# Mutating a minibinder against phospholipase D

The target is phospholipase D from a candidate division KSB1 bacterium.

Target sequence, possibly one domain of the protein: MKAIEPTYNWQTAIVDPIVGSSFFDKAAHMIDNARESISICIFTARYYRGQSRNPINSLFNALRRAANRGVDVRILLNQNFSDSQADLHNRFITQYFKAKNFQAAMGGKSTRIHAKLILIDNHITIIGSHNYSARAHKTNFESSVIIKSPEITLFFINEFERLWKSRMLIPGKVTQ

Starting binder sequence: DDDDSFEVEVFVFVPEGMDSDDVSEIILSIIRQVIEDLEKNGYDPDSAVIKLKIGFPKNADDS

Predicted complex (target, then binder):
């Protein structure tokens, strides 16, 4: 018998940790299977132009393929870094990947985005501890998890939508 | 058949006011601890079914 019943709505999901495998390859595979939507929060990210074999690019290439299939792809990147190089890489992502069904934006000035999330088709949540960079790829730690749960994913989607509404809108279109 | 796997349950409470940064870090931290404990005790983490029980606050208006 429990002494106190919590006033919480409980959800249960199976968690699949990413152990001993490359996060970027596994995430790219799941992105390739996406059918409707992909929403991403990321603290810092870099795309390595001209390096077709770079495993970091495999994730971005999968996102581009998903957008080309008609999947709604959105990436929200943190800003207000004291590190101008990280800001530059994130801004490059927002400019380089503008396309039909592919939106990338910096978060609002009062918004902190430290989570590393990939939300797929309203029922898959991937939580990582790694930024999208070559340094993160070389880390042997398996700090990422896959959670297949509509309810848990809805929590993160609601958070994503709030952050997305506060995104930087002023640059709108940098004429590309 | 089912002898090749076992279940590990973890509980996470999400108090009102926690954002996605907080919740994601808590989940990663707990799962990392489960993986470390399994390995420390000689289990293959891939042989475990890890169930996350996560509680979100009820939005009840009783006043």
């Amino acid at each position: 018998m429990k002494a106190i019943e919590p006033t919480y709505n409980w959800q249960t999901a199976i968690v699949d940790p990413i152990v001993g495998s490359s996060f970027f390859d596994k995430a790219a595979h799941m992105i390739d299977n996406a059918r409707e939507s992909i929403s991403i929060c990321i603290f810092t990210a870099r795309y390595y132009r001209g390096q077709s074999r770079n495993p970091i690019n495999s994730l971005f290439n999968a996102l581009r393929r998903a957008a080309n299939r008609g999947v709604d792809v959105r990436i929200l990147l943190n800003q207000n870094f004291s590190d101008s190089q990280a800001d530059l890489h994130n801004r490059f992502i927002t400019q380089y990947f503008k396309a039909k069904n592919f939106q990338a934006a910096m978060g609002g000035k009062s918004t902190r985005i430290h989570a590393k999330l990939i939300l797929i088709d309203n029922h898959i949540t991937i939580i990582g501890s790694h930024n999208y960079s070559a340094r993160a790829h070389k880390t042997n730690f398996e700090s990422s998890v896959i959670i297949k749960s509509p309810e848990i994913t809805l929590f993160f989607i609601n958070e994503f939508e709030r952050l997305w509404k506060s995104r930087m809108l002023i640059p709108g279109k940098v004429t590309q | 058949d089912d002898d090749d796997s076992f279940e590990v349950e973890v509980f996470v409470f999400v108090p009102e006011g926690m954002d996605s940064d907080d919740v994601s870090e808590i989940i990663l931290s707990i799962i990392r601890q489960v993986i470390e404990d399994l390995e420390k005790n000689g289990y293959d983490p891939d042989s475990a079914v890890i169930k996350l029980k996560i509680g979100f606050p009820k939005n009840a208006d009783d006043s």

All structures and binding effects here are model predictions, so experiments might show something different.

## Round 1

What does Val14→Phe + Ile50→Met do to the starting binder?

Result: The pair is predicted to be very damaging and is discarded. Originally, binder Ile50 makes a backbone hydrogen bond with target Val15 and rests against Val15 and Pro17, while loop residue Val14 grazes target Tyr8. The mutant cannot be placed reliably on the target, so there are no new contacts to show which mutation is responsible.

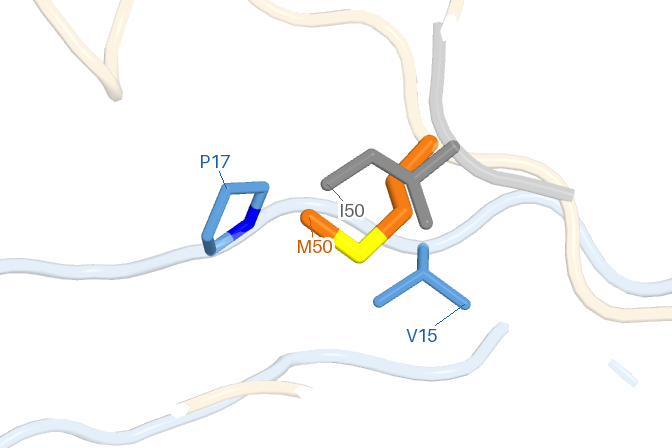
Ile50→Met beside target Val15 and Pro17, with the old side chain gray, the new one orange and target residues blue. Throughout, dashed lines are the polar contacts of just the one model drawn; the description keeps to bonds found in a majority of the models.

## Round 2

How does the binder fare with Val14→Leu + Leu52→Met + Lys58→Arg?

Result: It ranks worse, so the starting design stays. Binder Met52 keeps the strand's backbone bond to target Ala13 and adds contact with Ile147. Binder Arg58 gains a hydrogen bond to target Asn9, but both it and Leu14 lose touch with target Tyr8. Contacts with target Gln11 and Ser129 also disappear, and these losses may outweigh the gains.

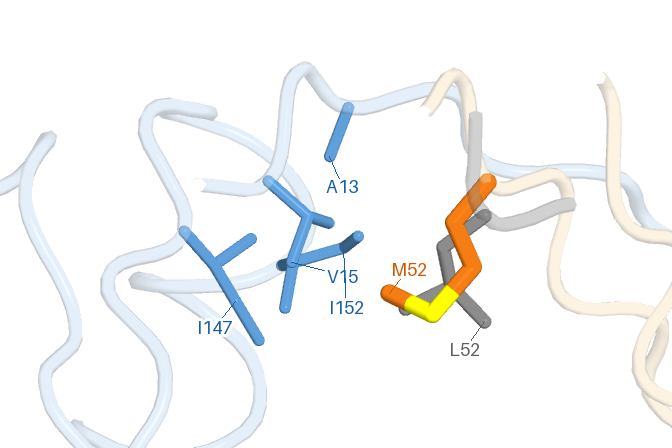
Leu52→Met with target Ala13, Val15, Ile147 and Ile152.

## Round 3

What follows from Phe13→Lys + Ser20→Gln in the binder?

Result: This version is predicted to bind better and becomes the best design so far. In the binder's helix, Ser20 touches target Phe156 and Glu159. The longer Gln20 also reaches target Cys41, Leu117 and Leu163, and makes a backbone hydrogen bond to Glu159. Binder Lys13 lies against target Tyr8 and Trp10, as phenylalanine does. Fuller occupation of the space around position 20 plausibly outweighs some packing lost along the strands, though neither mutation is tested alone.

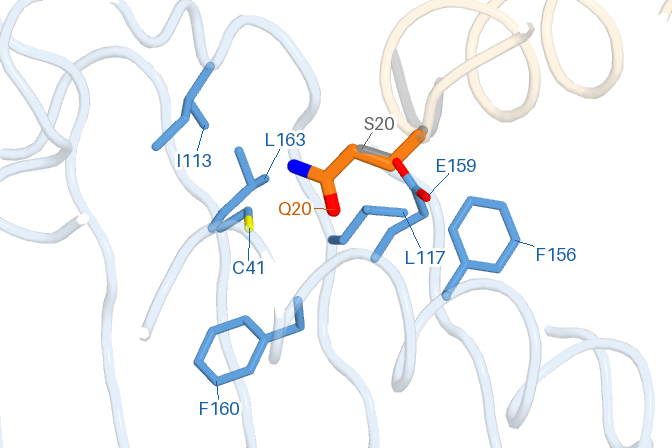
Ser20→Gln among target Cys41, Leu117, Phe156, Glu159 and Leu163.

## Round 4

How does Ile27→Met + Leu52→Ala affect the binder?

Result: The mutant ranks far worse than the best design so far and is dropped. Beforehand, binder Ile27 meets target Ile127 and Ile147, and binder Leu52 covers target Val15. No dependable complex emerges afterward. Alanine removes most of a hydrophobic side chain and methionine is more flexible than isoleucine, so either could loosen this nonpolar patch.

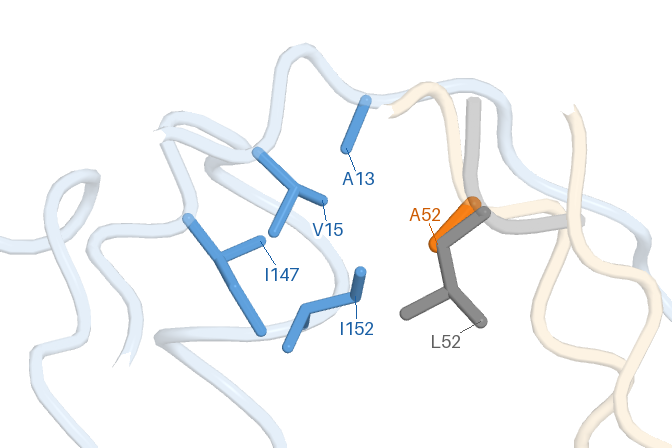
Leu52→Ala near target Ala13, Val15, Ile147 and Ile152.

## Round 5

What happens when the binder carries Asp21→Asn + Ile31→Val + Ile54→Val?

Result: The combination is predicted to be harmful and is not kept. Binder Asn21 retains aspartate's hydrogen bonds to the backbone of target His114 and Ala115 and adds one to Arg112. Binder Val31 still meets target Val15 and Val145, and binder Val54 still meets target Gln11 and Ile152. Each valine is a carbon smaller than isoleucine, but the contacts do not explain the decline.

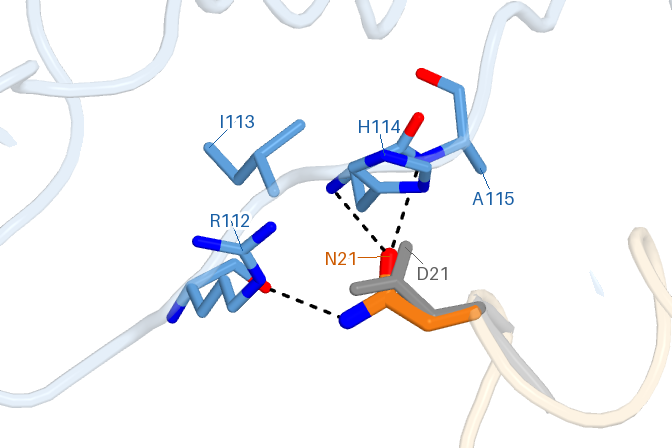
Asp21→Asn beside target Arg112, Ile113, His114 and Ala115.

## Round 6

What does Gln20→Arg + Arg32→Thr do in the binder's helix?

Result: The design is predicted to bind worse and is set aside. Binder Arg20 touches target Phe155 and Glu159, giving up glutamine's contacts with target Cys41, Leu117, Phe156 and Leu163 and the hydrogen bond to Glu159. A long, charged side chain may fit this largely nonpolar recess poorly. Binder Thr32 turns a glancing contact with target Ser143 into a hydrogen bond, apparently without compensating.

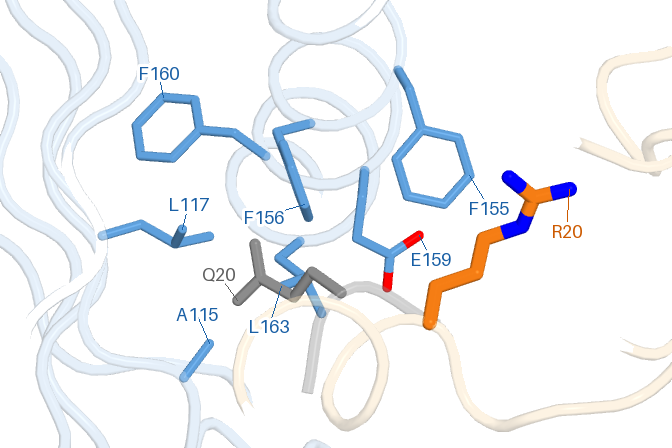
Gln20→Arg with target Leu117, Phe155, Phe156, Glu159 and Leu163.

## Round 7

How does the binder respond to Gly55→Ile + Lys58→Thr?

Result: These mutations are predicted to be highly damaging, and neither is retained. Binder Gly55 sits lightly beside target Tyr8, Asn9 and Trp10, while binder Lys58 bonds to the backbone of target Thr7 and lies along Thr7 to Asn9. The mutant's position is uncertain. Isoleucine might crowd the paired strands where glycine takes little room, but threonine could contribute too.

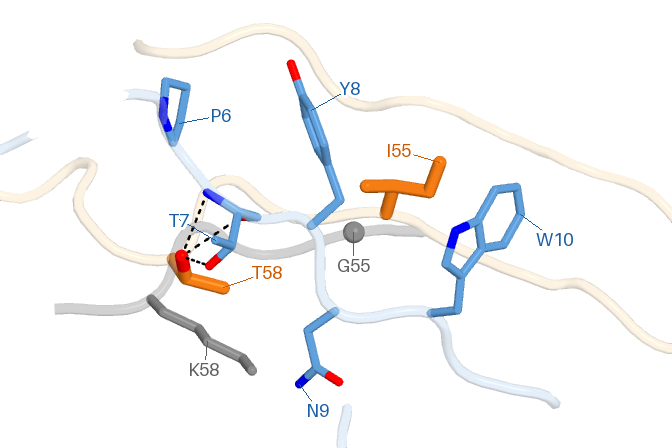
Gly55→Ile + Lys58→Thr along target Pro6 through Trp10.

## Round 8

What is the effect of Asp19→Gln + Leu28→Asp + Asp46→Arg on the binder?

Result: It ranks worse, leaving the best design so far unchanged. Binder Leu28 nestles against target Ile127, Ser129, Ser144 and Val145, whereas Asp28 reaches only target Gly128. Putting a charge on this partly hydrophobic surface is probably costly. Binder Arg46 gains contact with target Pro17 but approaches the like charge of target Lys26. Binder position 19 stays peripheral, while neighboring Gln20 trades its hydrogen bond with target Glu159 for one with Phe156.

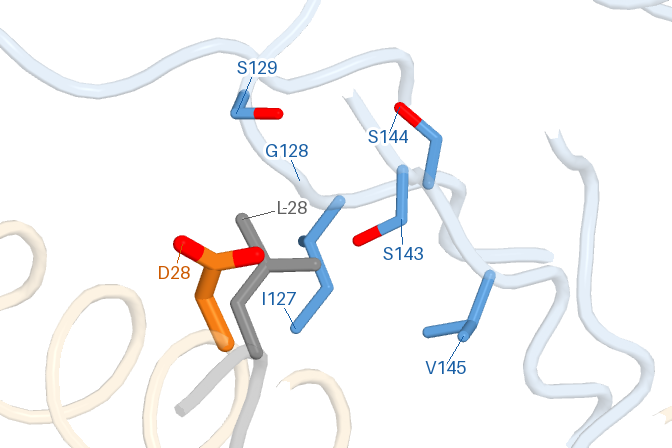
Leu28→Asp against target Ile127, Gly128, Ser129, Ser144 and Val145.

## Round 9

Where does Lys13→Ile + Val14→Asp + Ser24→Ala leave the binder?

Result: It is predicted to bind far worse, and the set is rejected. Before the change, binder Lys13 contacts target Tyr8 and Trp10, binder Val14 skims that tyrosine, and binder Ser24 fits against target Ile127 and Phe156. Two charges change and a hydroxyl disappears at once. Without a trustworthy model of the new complex, the cause remains open.

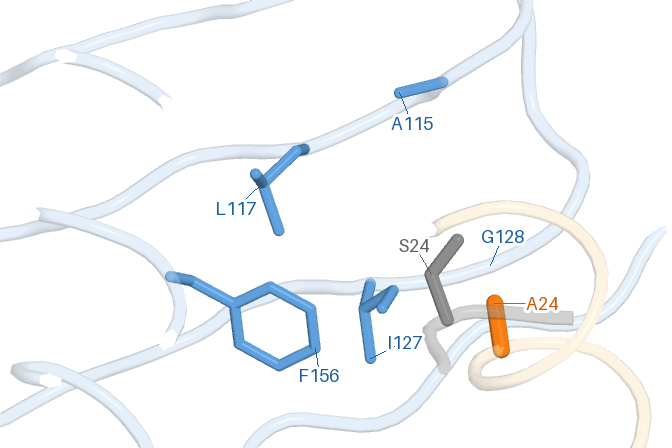
Ser24→Ala among target Ala115, Leu117, Ile127 and Phe156.

## Round 10

What comes of Asp19→Glu + Asp21→Gln + Lys58→Ala in the binder?

Result: The trio is predicted to be tolerated, ranking about the same, and is not adopted. Binder Gln21 keeps the hydrogen bonds to target His114 and Ala115, adds one to Arg112 and reaches Leu163. Binder Ala58 loses target Tyr8 and Asn9 but preserves the backbone bond to Thr7, which needs no long side chain. Binder Glu19 remains marginal, and Gln20 loses several contacts. Gains and losses may simply cancel.

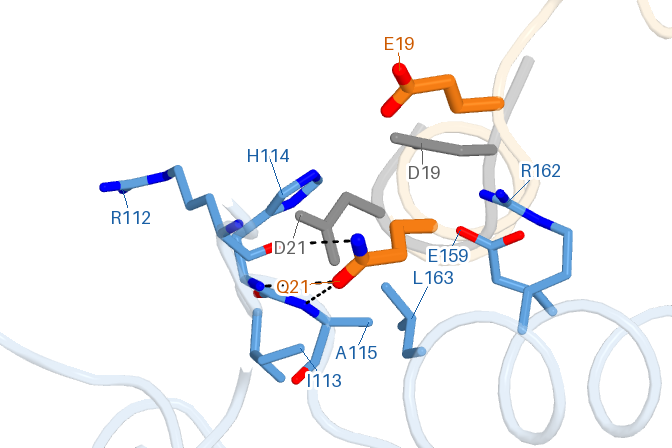
Asp19→Glu + Asp21→Gln near target Arg112, His114, Ala115, Glu159 and Leu163.

## Round 11

How does a binder with Val14→Tyr + Lys58→Ala compare?

Result: It ranks far worse and goes no further. Binder Val14 and Lys58 both start near target Tyr8, and the mutant has no convincing placement. Because Ala58 is tolerated in round 10, suspicion falls on the bulky tyrosine in the binder's loop, although the other mutations in that round could mask a cost of alanine.

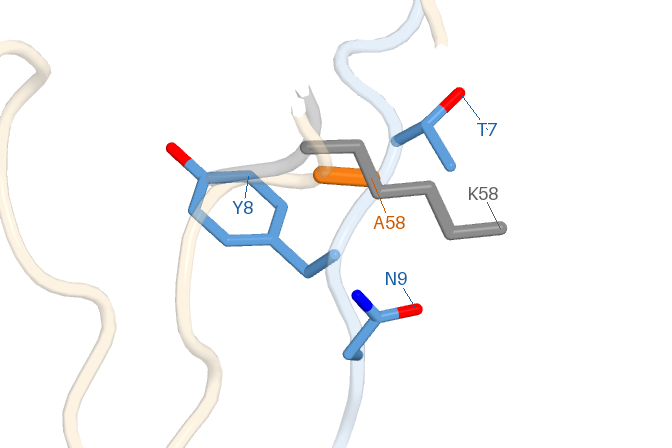
Lys58→Ala beside target Thr7, Tyr8 and Asn9.

## Round 12

What happens with Ser24→Thr + Ile31→Tyr in the binder's helix?

Result: The pair is predicted to be very harmful and is discarded. Binder Ser24 faces target Ile127 and Phe156, and binder Ile31 faces target Val15 and Val145. Both replacements add bulk to the contacting side of the helix. Crowding is a reasonable guess, but the mutant complex is too uncertain to confirm it.

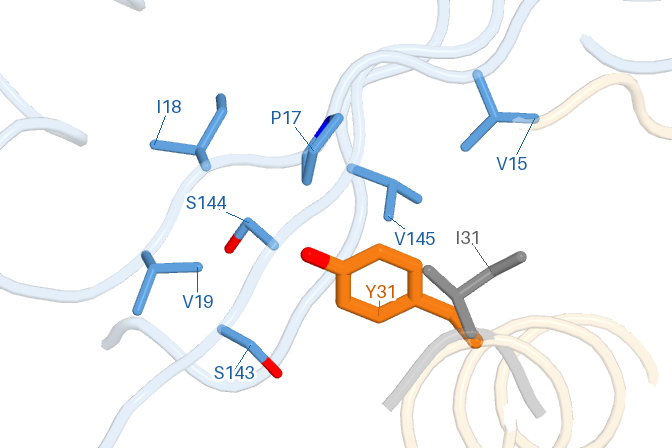
Ile31→Tyr with target Val15, Pro17 and Val145.

## Round 13

What does Lys13→Ala + Leu28→Glu + Leu52→Ala mean for the binder?

Result: Binding is predicted to be far worse, so none is carried forward. The original side chains cover three target patches: Tyr8 and Trp10, the surface around Ile127 and Val145, and Val15. No reliable arrangement is found for the mutant. Shortening two side chains and charging the third probably removes much of the hydrophobic contact.

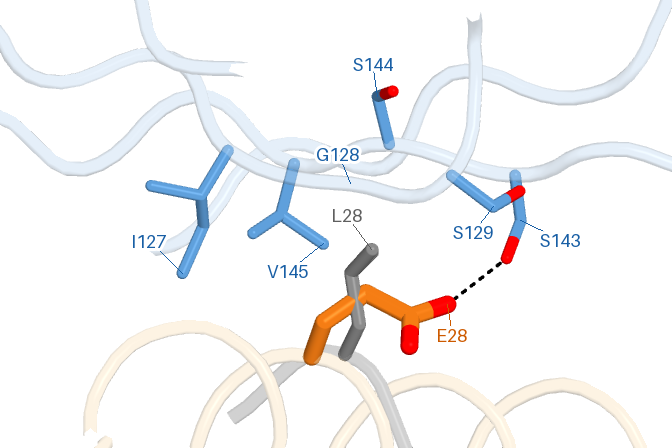
Leu28→Glu near target Ile127, Ser129, Ser144 and Val145.

## Round 14

How does the binder take Val23→Leu + Glu36→Leu + Leu52→Glu?

Result: The variant ranks far worse and is dropped. Beforehand, binder Val23 touches target Phe155 and Phe156, binder Glu36 has no lasting partner, and binder Leu52 lies against target Val15. The new contacts cannot be established. Glu52 is the likeliest problem, since burying a carboxylate among nonpolar side chains strips away its water with little in return.

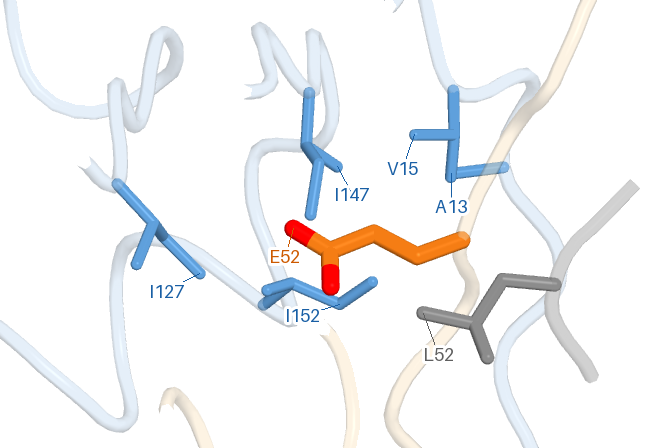
Leu52→Glu, overlaid on the earlier design's pose, with target Ala13, Val15, Ile127, Ile147 and Ile152.

## Round 15

What if the binder receives Ser24→Thr + Leu28→Thr + Ile54→Val?

Result: The set is predicted to be severely damaging and is not kept. Binder Thr28 touches only target Gly128, losing leucine's broad footprint, and binder Thr24 exchanges target Phe156 for Ala115. Binder Ile27 and Ile31 also lose target Ile147 and Val15, respectively. Binder Val54 keeps isoleucine's contacts, which suggests that the trouble lies in how the helix sits.

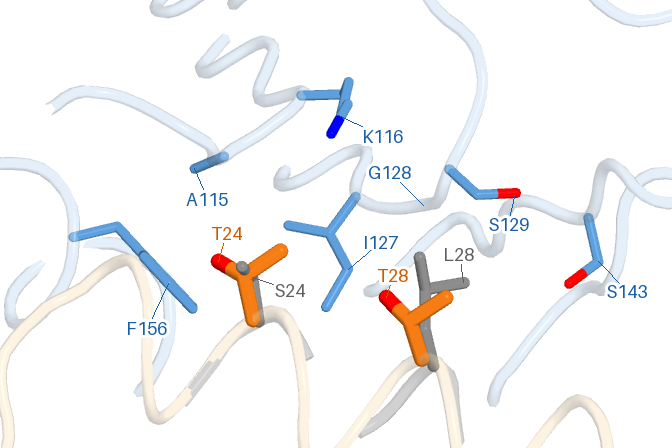
Ser24→Thr + Leu28→Thr among target Ala115, Ile127, Gly128, Ser129 and Phe156.

## Round 16

How does Val23→Phe + Leu52→Phe change the binder's standing?

Result: It is predicted to bind much worse, and the best design so far stands. Binder Val23 already adjoins target Phe155 and Phe156, and binder Leu52 adjoins target Val15. With rings at both positions, no credible complex is obtained. The side chains are still hydrophobic, so size or shape is the probable obstacle at one or both sites.

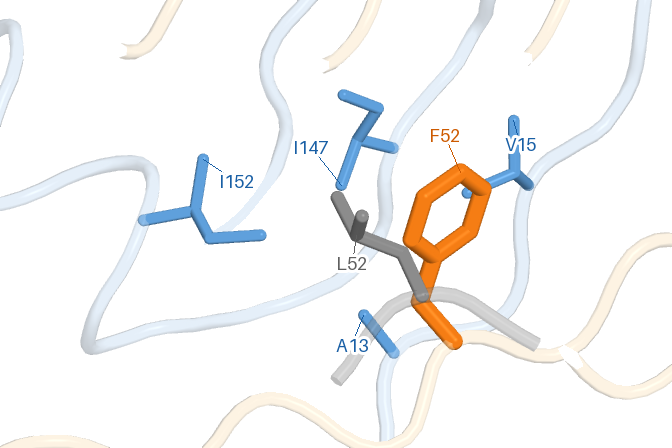
Leu52→Phe beside target Ala13, Val15, Ile147 and Ile152.

## Round 17

What does Lys53→Ser + Ile54→Val do in the binder's second strand?

Result: The pair is predicted to be advantageous and joins Lys13 and Gln20 in the best design so far. Where binder Lys53 only leans on target Thr12, Ser53 hydrogen-bonds to it and touches target Trp10. Binder Val54 preserves the backbone bond to target Gln11 and the contact with Ile152. Elsewhere, binder Phe11, Val14 and Leu52 pick up target Trp10, Phe155 and Ile147, respectively. Serine's short reach to a neighboring hydroxyl may explain the gain, but its effect is not isolated.

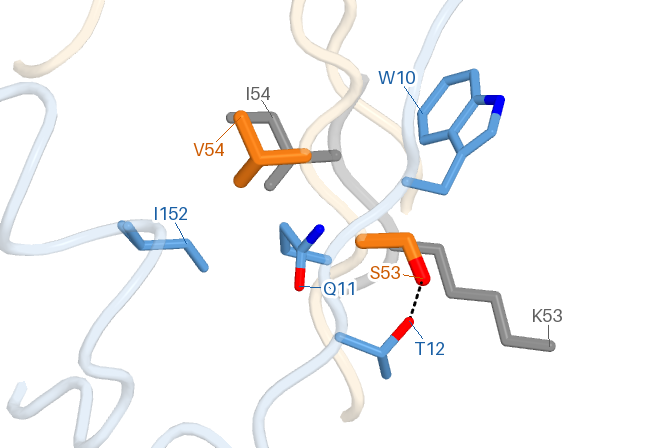
Lys53→Ser + Ile54→Val with target Trp10, Gln11, Thr12 and Ile152.

## Round 18

What is the outcome of Ile35→Val + Asp46→Glu in the binder?

Result: The changes are predicted to be harmless but bring no clear gain, so they are left out. Binder Val35 meets target Pro17 just as isoleucine does, suggesting that a smaller nonpolar group suffices there. Binder Glu46 only brushes target Val19 and Lys26 from a loop position that previously has no consistent contact.

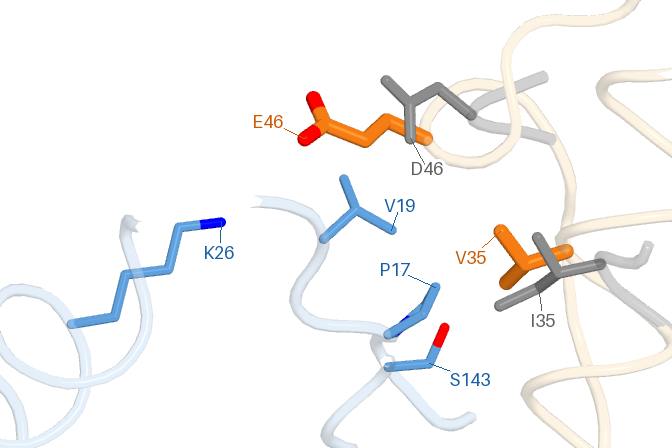
Ile35→Val + Asp46→Glu near target Pro17, Val19, Lys26 and Ser143.

## Round 19

How does the binder do with Phe11→Tyr + Val23→Leu + Tyr43→His?

Result: It ranks better, and all three mutations are kept. Binder Tyr11 still lies against target Trp10, binder Leu23 still meets target Phe155 and Phe156, and binder position 43 stays off the interface. Binder Ile50 gains contact with target Pro17. Leucine may fill the space beside the two phenylalanines more snugly, but such similar contacts leave the reason unsettled.

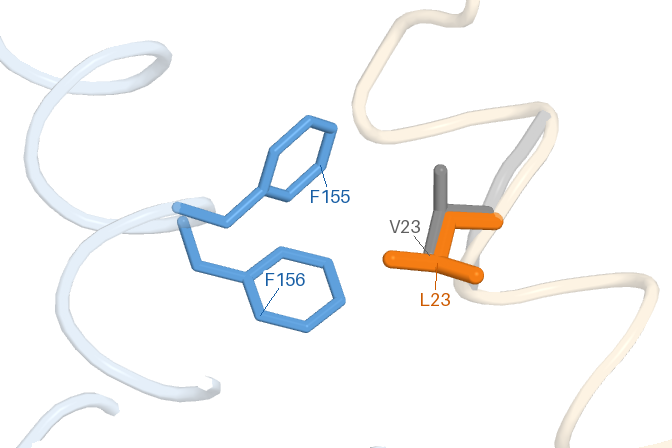
Val23→Leu against target Phe155 and Phe156.

## The final design and what the target wants

The best design overall comes from round 19 and ranks far better than the start, with a confidently predicted interface. It carries Phe11→Tyr + Phe13→Lys + Ser20→Gln + Val23→Leu + Tyr43→His + Lys53→Ser + Ile54→Val.

Final binder sequence: DDDDSFEVEVYVKVPEGMDQDDLSEIILSIIRQVIEDLEKNGHDPDSAVIKLSVGFPKNADDS

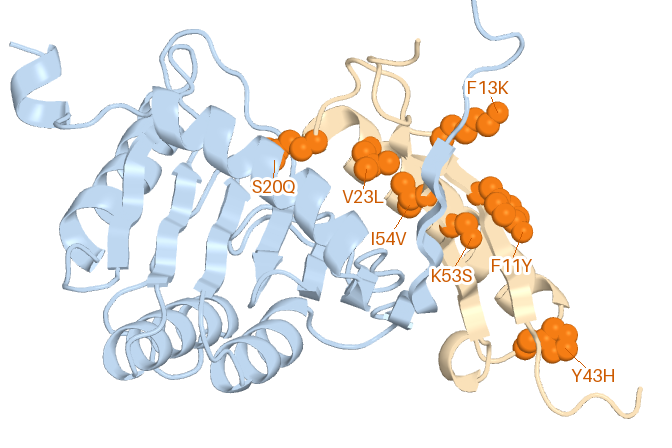
The final complex, with the target pale blue, the binder pale orange and side chains that differ from the start as orange spheres.

The predictions favor a binder that pairs a strand with the target's Thr7 to Val15 segment, through backbone hydrogen bonds from binder positions 50, 52, 54, 56 and 58. Along that strand they favor hydrophobic Ile50, Leu52, Val54 and Phe56, with a small polar Ser53 facing target Thr12. Every variant that replaces Leu52 ranks lower, whether with alanine, methionine, phenylalanine or glutamate. Nearby, binder Tyr11 and Lys13 cover the aromatic patch of target Trp10 and Tyr8.

They also favor a helix with medium-sized aliphatic side chains. Binder Leu23, Ile27, Leu28 and Ile31 cover target Phe155, Phe156, Ile127, Ile147, Val145 and Val15, with a small serine at binder position 24. At the start of the helix, binder Gln20 reaches toward target Leu117 and Leu163, and a polar side chain at binder position 21 hydrogen-bonds to the backbone of target His114 and Ala115.

The predictions disfavor designs with acidic residues at binder positions 28 or 52, arginine at 20, threonine at 24 or 28, isoleucine at 55, or aromatic rings at 14, 23, 31 or 52. Each of these appears only alongside other mutations, so the individual warnings are inferences. The broad preference is to preserve the strand pairing and the hydrophobic face, and to adjust their fit in small steps.